Student: The target is an HPt domain-containing protein from leotiomyceta.

Target sequence: MRRPMFNRNLASAHSKGSAKSAYSTGTDGVQSEDDSAGPLDLGENIDAATFEQILEMDDDEDEREFSKSIVYDFFTQAEGTFQKMDSNLEKRDLEQLSALGHFLKGSSATLGLAKVKDSCEKIQHFGAHKDASGIEDELDDDVCLKNCKTTIEQAKKEFAEVEVALRRFYREEGS

Starting minibinder: SEERRRRERMLERRLEILKFLLEMLEFRAENDDDDDDAEQTRTLISQIKRAIEKVERALRRLRQ

Structure prediction before any mutation:
Amino acid sequence: MRRPMFNRNLASAHSKGSAKSAYSTGTDGVQSEDDSAGPLDLGENIDAATFEQILEMDDDEDEREFSKSIVYDFFTQAEGTFQKMDSNLEKRDLEQLSALGHFLKGSSATLGLAKVKDSCEKIQHFGAHKDASGIEDELDDDVCLKNCKTTIEQAKKEFAEVEVALRRFYREEGS
Amino acid sequence: SEERRRRERMLERRLEILKFLLEMLEFRAENDDDDDDAEQTRTLISQIKRAIEKVERALRRLRQ
Repeated sequence: MRRPMFNRNLASAHSKGSAKSAYSTGTDGVQSEDDSAGPLDLGENIDAATFEQILEMDDDEDEREFSKSIVYDFFTQAEGTFQKMDSNLEKRDLEQLSALGHFLKGSSATLGLAKVKDSCEKIQHFGAHKDASGIEDELDDDVCLKNCKTTIEQAKKEFAEVEVALRRFYREEGS
Repeated sequence: SEERRRRERMLERRLEILKFLLEMLEFRAENDDDDDDAEQTRTLISQIKRAIEKVERALRRLRQ
């Protein structure tokens, strides 16, 4: 409500490894047709408990249309944010890089995208003249910019993996 | 009852998620001049606002 864009007030971020026992594979009518044996074989890439919160917002009749809209909007947002990060690397604008990292961290956390969230948190710290943990100072702009660049490349790879998996999920959609 | 408390926590968590998404989208709508997505963003904002109202009503009924 009065919070700035980089203020994280979502308290639903849970650790990995929850909810995996809720699904099974290898039966006739419900057998998974892909290698993803669990409901979401994205355990390292997506926190299933958190992402299920998004899925539960769908109406039974909408075939996941609401959650799909949220997720696909996130893809557009993330692509735009990465483009802004690249531009601000060229401008050497650490303050803006920190703000963009903070922004994408919050969005990623909401969807349970643990690796993307962690990488964005590091970008936020490097842009704020900190080390990856946010505890120690790093006052050399060139080091901070190099760390941002490396971490942005990592975040793009993590995002690409998540995007492929989630587009597949919504294309196949369970019923 | 335990079932009532569980339902309340679920609705509260859902509300927090929706409000965060709304804040993020409204910030983007104010600060992004990219017209390609503007109508889609406004549509999603409207959908999220309606979902928030639905959750808030459900919480009020549950807490009565």

All structures and binding outcomes here are computer predictions, not laboratory measurements.

Should R13Y/M24Q go into affinity maturation?

Tutor: Yes; the pair is predicted to boost binding and gives us the current lead. On binder helix 1, Tyr13 keeps arginine's contact with target Gln53 and adds His14, plausibly through its broad ring. Gln24 keeps target Phe103 but loses Gln77. Neither replacement can take sole credit.

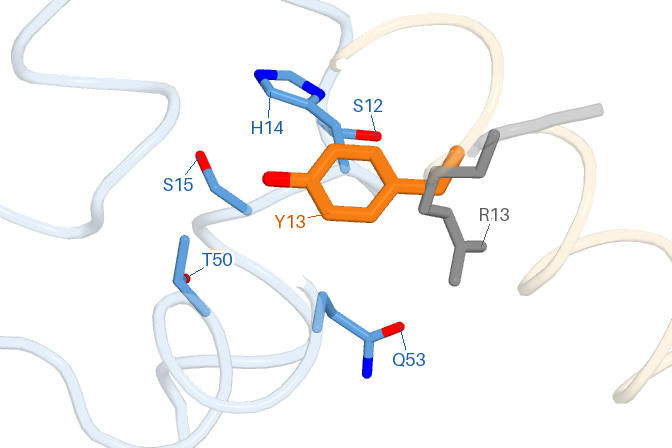
R13Y near target His14, Thr50 and Gln53, with the old side chain gray, the new one orange and target residues blue. Each close-up shows one of several predicted models, with close polar atoms joined by dashes; the description keeps to bonds found in a majority of the models.

Student: Does Y13R/Q40N sacrifice binding strength?

Tutor: Yes, predicted strength falls sharply. The restored Arg13 loses target His14 and only grazes Gln53, and the binder shifts. Position 40, on helix 2, makes no lasting contact either way, so the missing ring is the likelier cause.

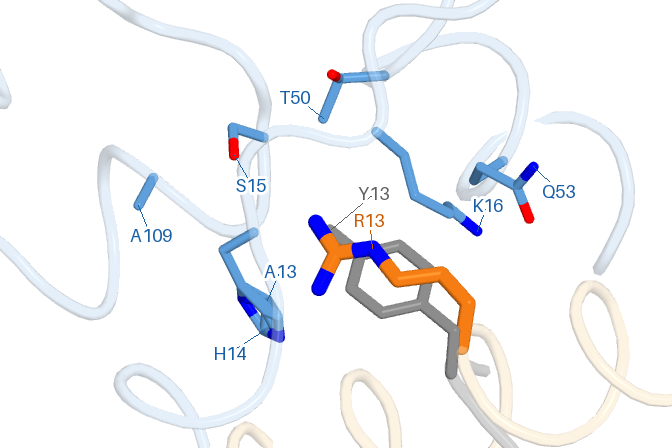
Y13R near target His14, Gln53 and Ala109.

Student: Does E16Q/L18V/L25F reduce the binder's affinity?

Tutor: No, modelled affinity stays about level, and the lead is unchanged. Along helix 1, Gln16 trades target Phe6 for Leu10, the shorter Val18 loses target Phe66, and the larger Phe25 reaches target Ile70 and Asp73. Gains and losses may cancel.

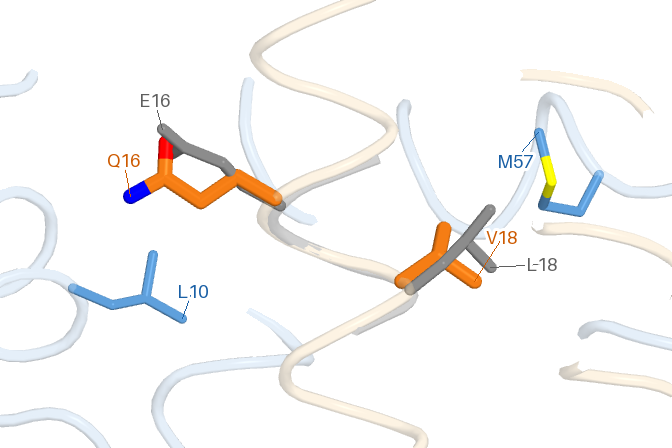
L18V and E16Q near target Leu10 and Met57, with the old binder overlaid on the new pose.

Student: Should L25Y/Q47E/I48V be carried forward?

Tutor: Yes; it is predicted to strengthen binding and joins R13Y/M24Q in the current lead. Local contacts don't explain why: Tyr25 only brushes the target, while Glu47 and Val48 on helix 2 meet target Phe66 as their predecessors do. Elsewhere, binder Tyr13 gains a hydrogen bond to target Thr50.

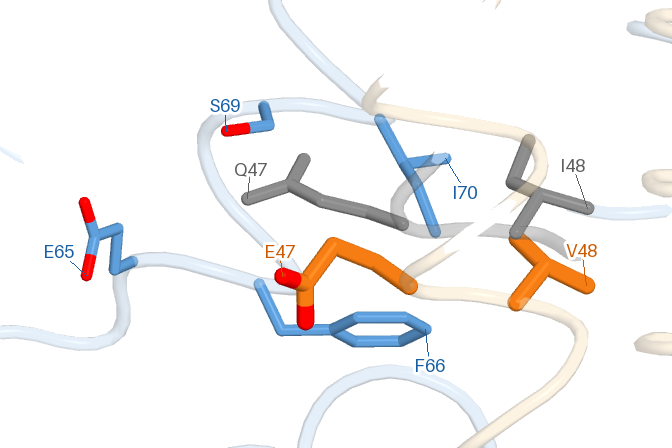
Q47E and I48V near target Glu65, Phe66, Ser69 and Ile70.

Student: Does L18I/F20Y/A51L cost binding strength?

Tutor: Yes, the predicted cost is large. Binder Ile18 loses target Phe66, and Tyr20 loses target Pro4, Met5 and Phe6. Leu51 keeps alanine's partners, target Met57 and Phe66, but its bulk may force the accompanying shift. This round cannot separate the effects.

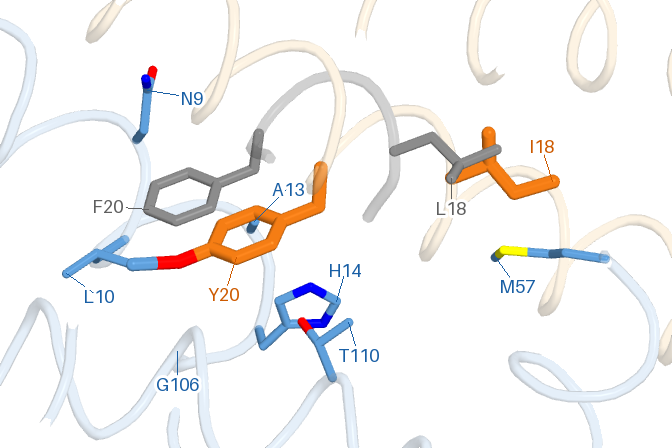
F20Y and L18I near target Met57, Gly106 and Thr110.

Student: Does Y13R/K19E lower affinity?

Tutor: Yes, computed affinity drops. Arg13 gives up tyrosine's packing against target Leu10, His14, Thr50 and Gln53, along with its hydrogen bond. Binder position 19 stays out of contact. A new salt bridge from binder Arg14 to target Glu56 apparently cannot compensate.

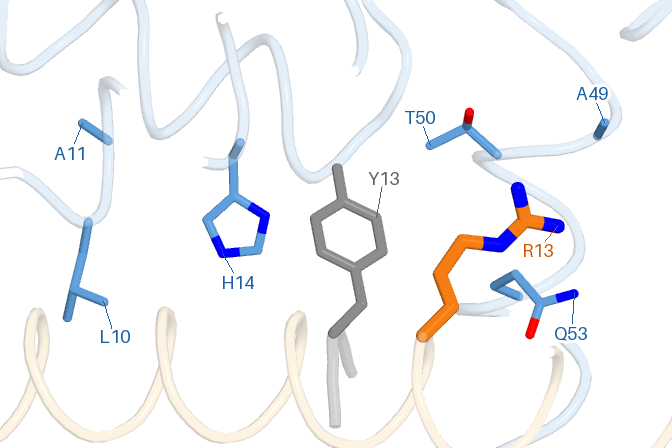
Y13R near target Leu10, His14, Thr50 and Gln53.

Student: Should N31I/L44I go into the lead?

Tutor: No; it is predicted to undermine binding badly. On helix 2, Leu44 lies against target Ser69, Ile70 and Asp73, whereas Ile44 keeps only Asp73. Isoleucine branches closer to the backbone, which may spoil the fit. Binder Ile31 merely skims target Met1, though it could contribute.

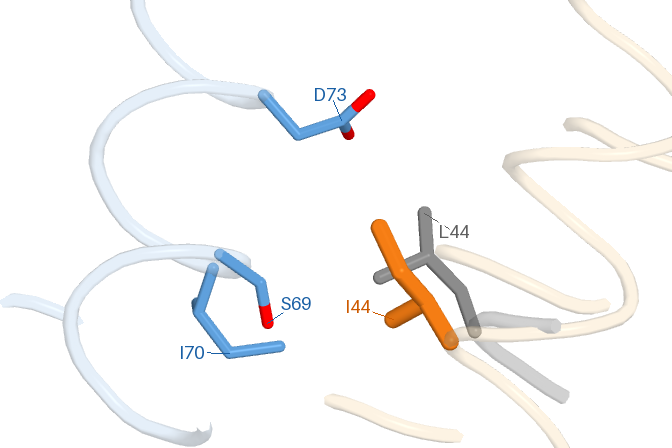
L44I near target Ser69, Ile70 and Asp73.

Student: Does R28Y/Q40N sacrifice strength?

Tutor: Yes, much of the modelled strength goes. Arg28, late in helix 1, forms a salt bridge with target Asp73 and a hydrogen bond to Gln77. Neutral tyrosine loses both, and its new packing against target Thr81, Lys84 and Phe103 seems a poor substitute. Binder Asn40 has no stable partner.

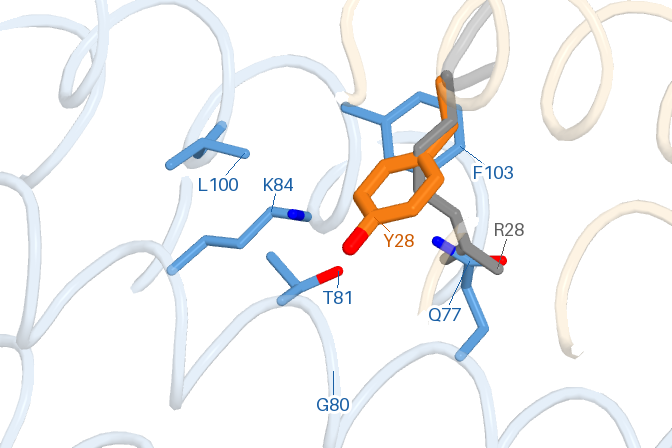
R28Y near target Gln77, Thr81, Lys84 and Phe103, with the old binder overlaid on the new pose.

Student: Does I17T/E56K reduce affinity?

Tutor: Yes, it is expected to. Ile17, in helix 1, rests against target Gln53 and Ile54; the smaller, more polar threonine meets Met57 instead as the binder moves. The binder's own position 56 is out of contact, so lost hydrophobic packing at 17 is the likelier explanation.

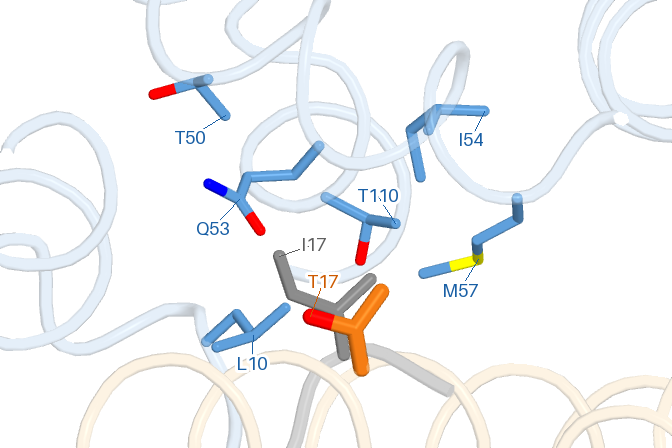
I17T near target Gln53, Ile54 and Met57.

Student: Should F20D/F27Y go into affinity maturation?

Tutor: Optional; predicted binding is about the same, so the lead stays. Binder Asp20 gives up most of phenylalanine's packing but touches target Leu10 and hydrogen-bonds to Thr110, as binder Gln24 now does too. Tyr27 loses target Met1 and Arg2. The polar bonds may offset these losses.

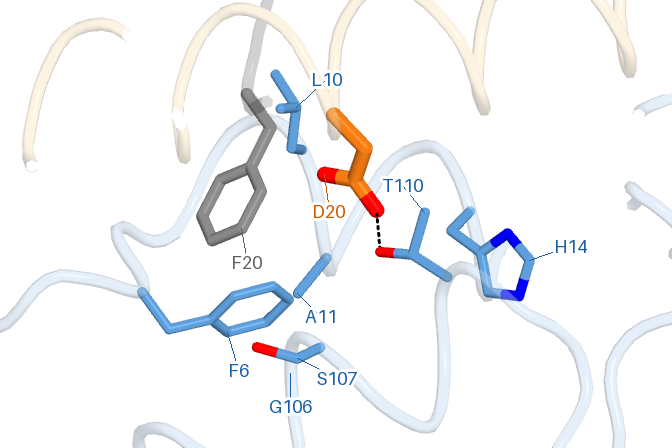
F20D near target Phe6, Leu10, Gly106 and Thr110.

Student: Does I17T/R28Y/R42K give up binding strength?

Tutor: Yes, the predicted loss is large. Binder Thr17 again leaves target Gln53 and Ile54, and Tyr28 forfeits the salt bridge to target Asp73. Binder position 42 has no regular partner either way, which points to the other two replacements.

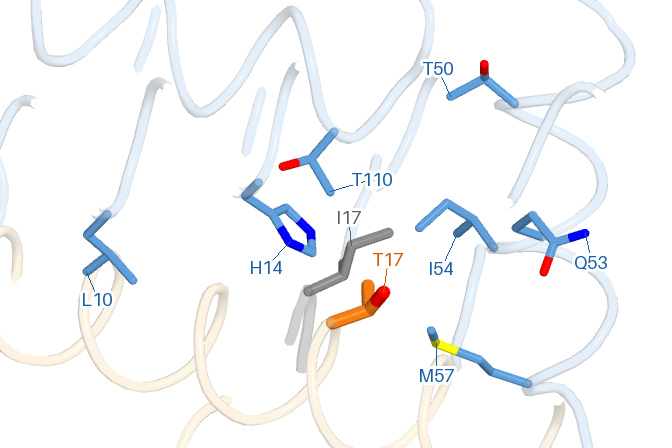
I17T near target Thr50, Gln53, Ile54 and Met57.

Student: Does F20I/E23F weaken affinity?

Tutor: No, computed affinity is roughly unchanged, and the lead is kept. Of phenylalanine's target partners, Ile20 retains only Thr110, while Phe23 loses glutamate's contact with target Pro4. Packing against the target's N-terminal loop therefore looks dispensable.

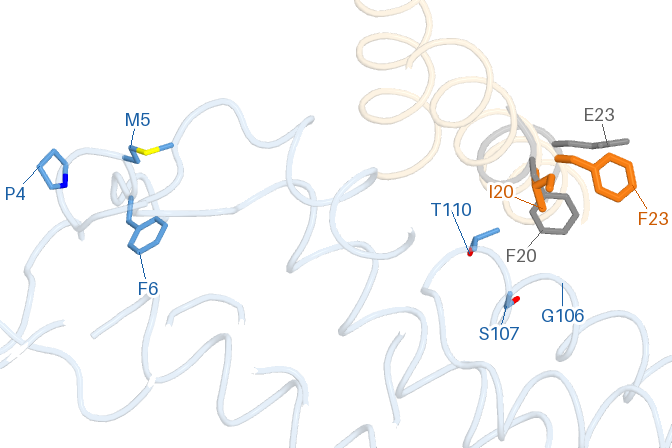
F20I and E23F near target Pro4, Met5, Phe6 and Thr110.

Student: Should R28Y/D32S/E56K be taken forward?

Tutor: No; it is expected to weaken binding severely. Binder Tyr28 loses the bridge to target Asp73 and only brushes the stretch from Gln77 to Lys84. Ser32, in the binder's loop, hardly reaches the target, and Lys56 stays clear. The binder shifts and its Tyr13 loses target Thr50, suggesting that Arg28 helps position the whole helix.

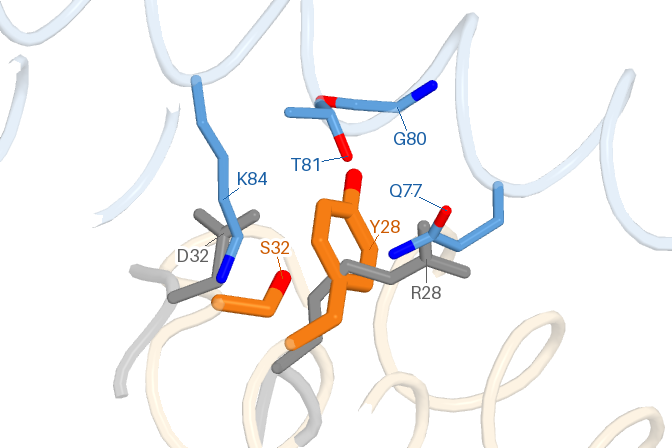
R28Y and D32S near target Gln77, Gly80, Thr81 and Lys84, with the old binder overlaid on the new pose.

Student: Does Y13R/E16A sacrifice binding strength?

Tutor: Yes, modelled strength drops steeply. Arg13 replaces tyrosine's packing and hydrogen bond with a glancing touch on target Gln53. Ala16 removes only a faint contact with target Phe6, so losing Tyr13 again seems the main problem.

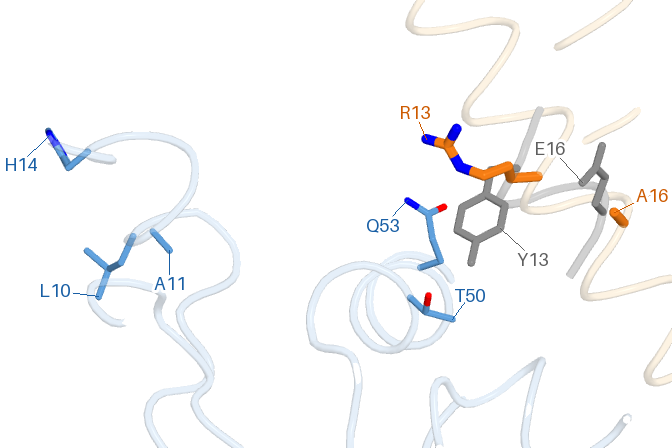
Y13R and E16A near target Leu10, His14, Thr50 and Gln53.

Student: Does F20D/R28Y/E39A reduce affinity?

Tutor: Yes, predicted affinity is far lower. Binder Asp20 hydrogen-bonds to target Thr110, and Tyr28 packs widely but loses the bridge to target Asp73. Since Asp20 is tolerated in an earlier round and binder position 39 lies off the interface, suspicion falls on R28Y.

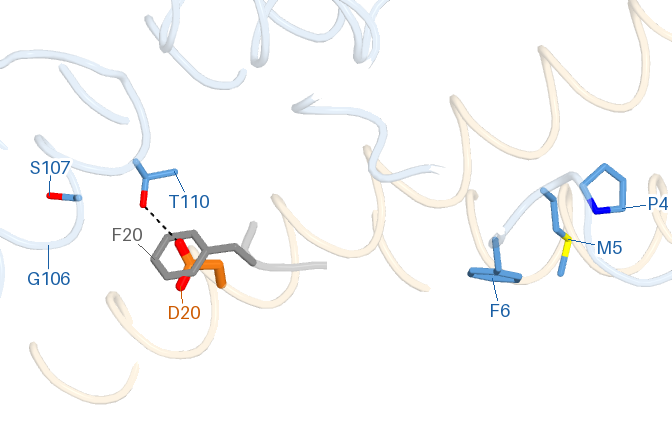
F20D near target Pro4, Phe6, Gly106 and Thr110.

Student: Should F20L/L44M/A51S join the lead?

Tutor: No; computed binding is much weaker. Binder Leu20 only grazes target Thr110, Met44 trades target Asp73 for Phe66, and polar Ser51 largely loses alanine's packing against target Met57 and Phe66. Position 20 can shed contacts without harm, so the helix 2 replacements look more responsible, though neither is isolated.

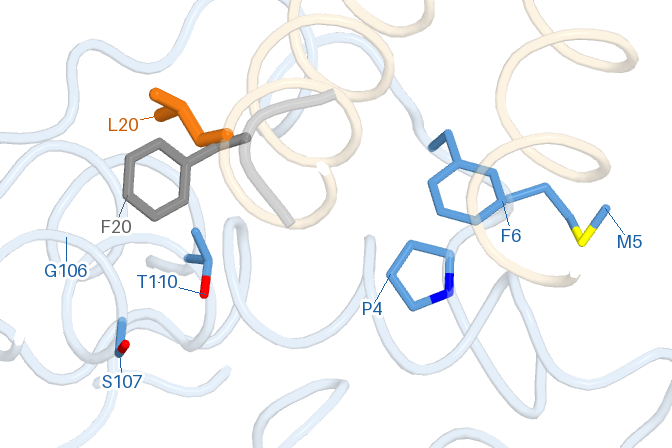
F20L near target Pro4, Phe6, Gly106 and Thr110.

Student: Which design comes out best?

Tutor: The one carrying R13Y/M24Q/L25Y/Q47E/I48V, which is predicted to bind far better than the start, with a confidently modelled interface.

Final sequence: SEERRRRERMLEYRLEILKFLLEQYEFRAENDDDDDDAEQTRTLISEVKRAIEKVERALRRLRQ

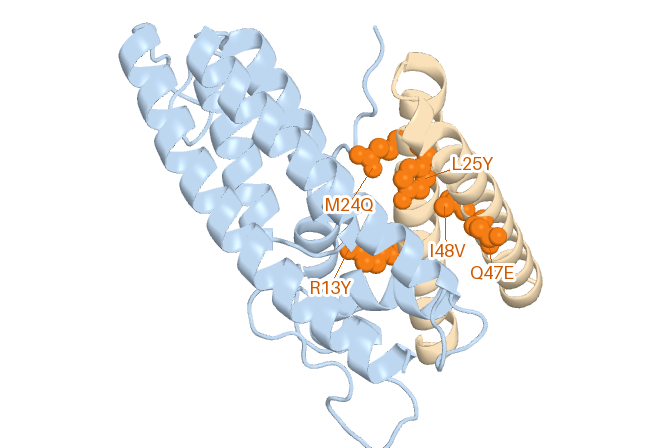
The final complex, with the target pale blue, the binder pale orange and side chains that differ from the start as orange spheres.

Student: What does this target want from a binder?

Tutor: The predictions favor two anchors on helix 1. Tyr13 lays its ring among target Leu10, His14 and Gln53 and hydrogen-bonds to Thr50. Arg28 offers a positive charge to target Asp73 and a hydrogen bond to Gln77. Between them, hydrophobic Ile17, Leu18 and Leu21 cover target Ile54, Met57, Phe66 and Ile70.

On helix 2, the favored design has Leu44 against target Ser69, Ile70 and Asp73, compact Val48 and Ala51 against target Phe66, and Lys54 paired with target Asp59.

The predictions argue against arginine at 13, tyrosine at 28 and threonine at 17, and more tentatively against reshaping Leu44 or making position 51 bulky or polar. Binder positions 20, 23 and 27 appear more forgiving. Every round combines replacements, so each of these preferences remains an inference.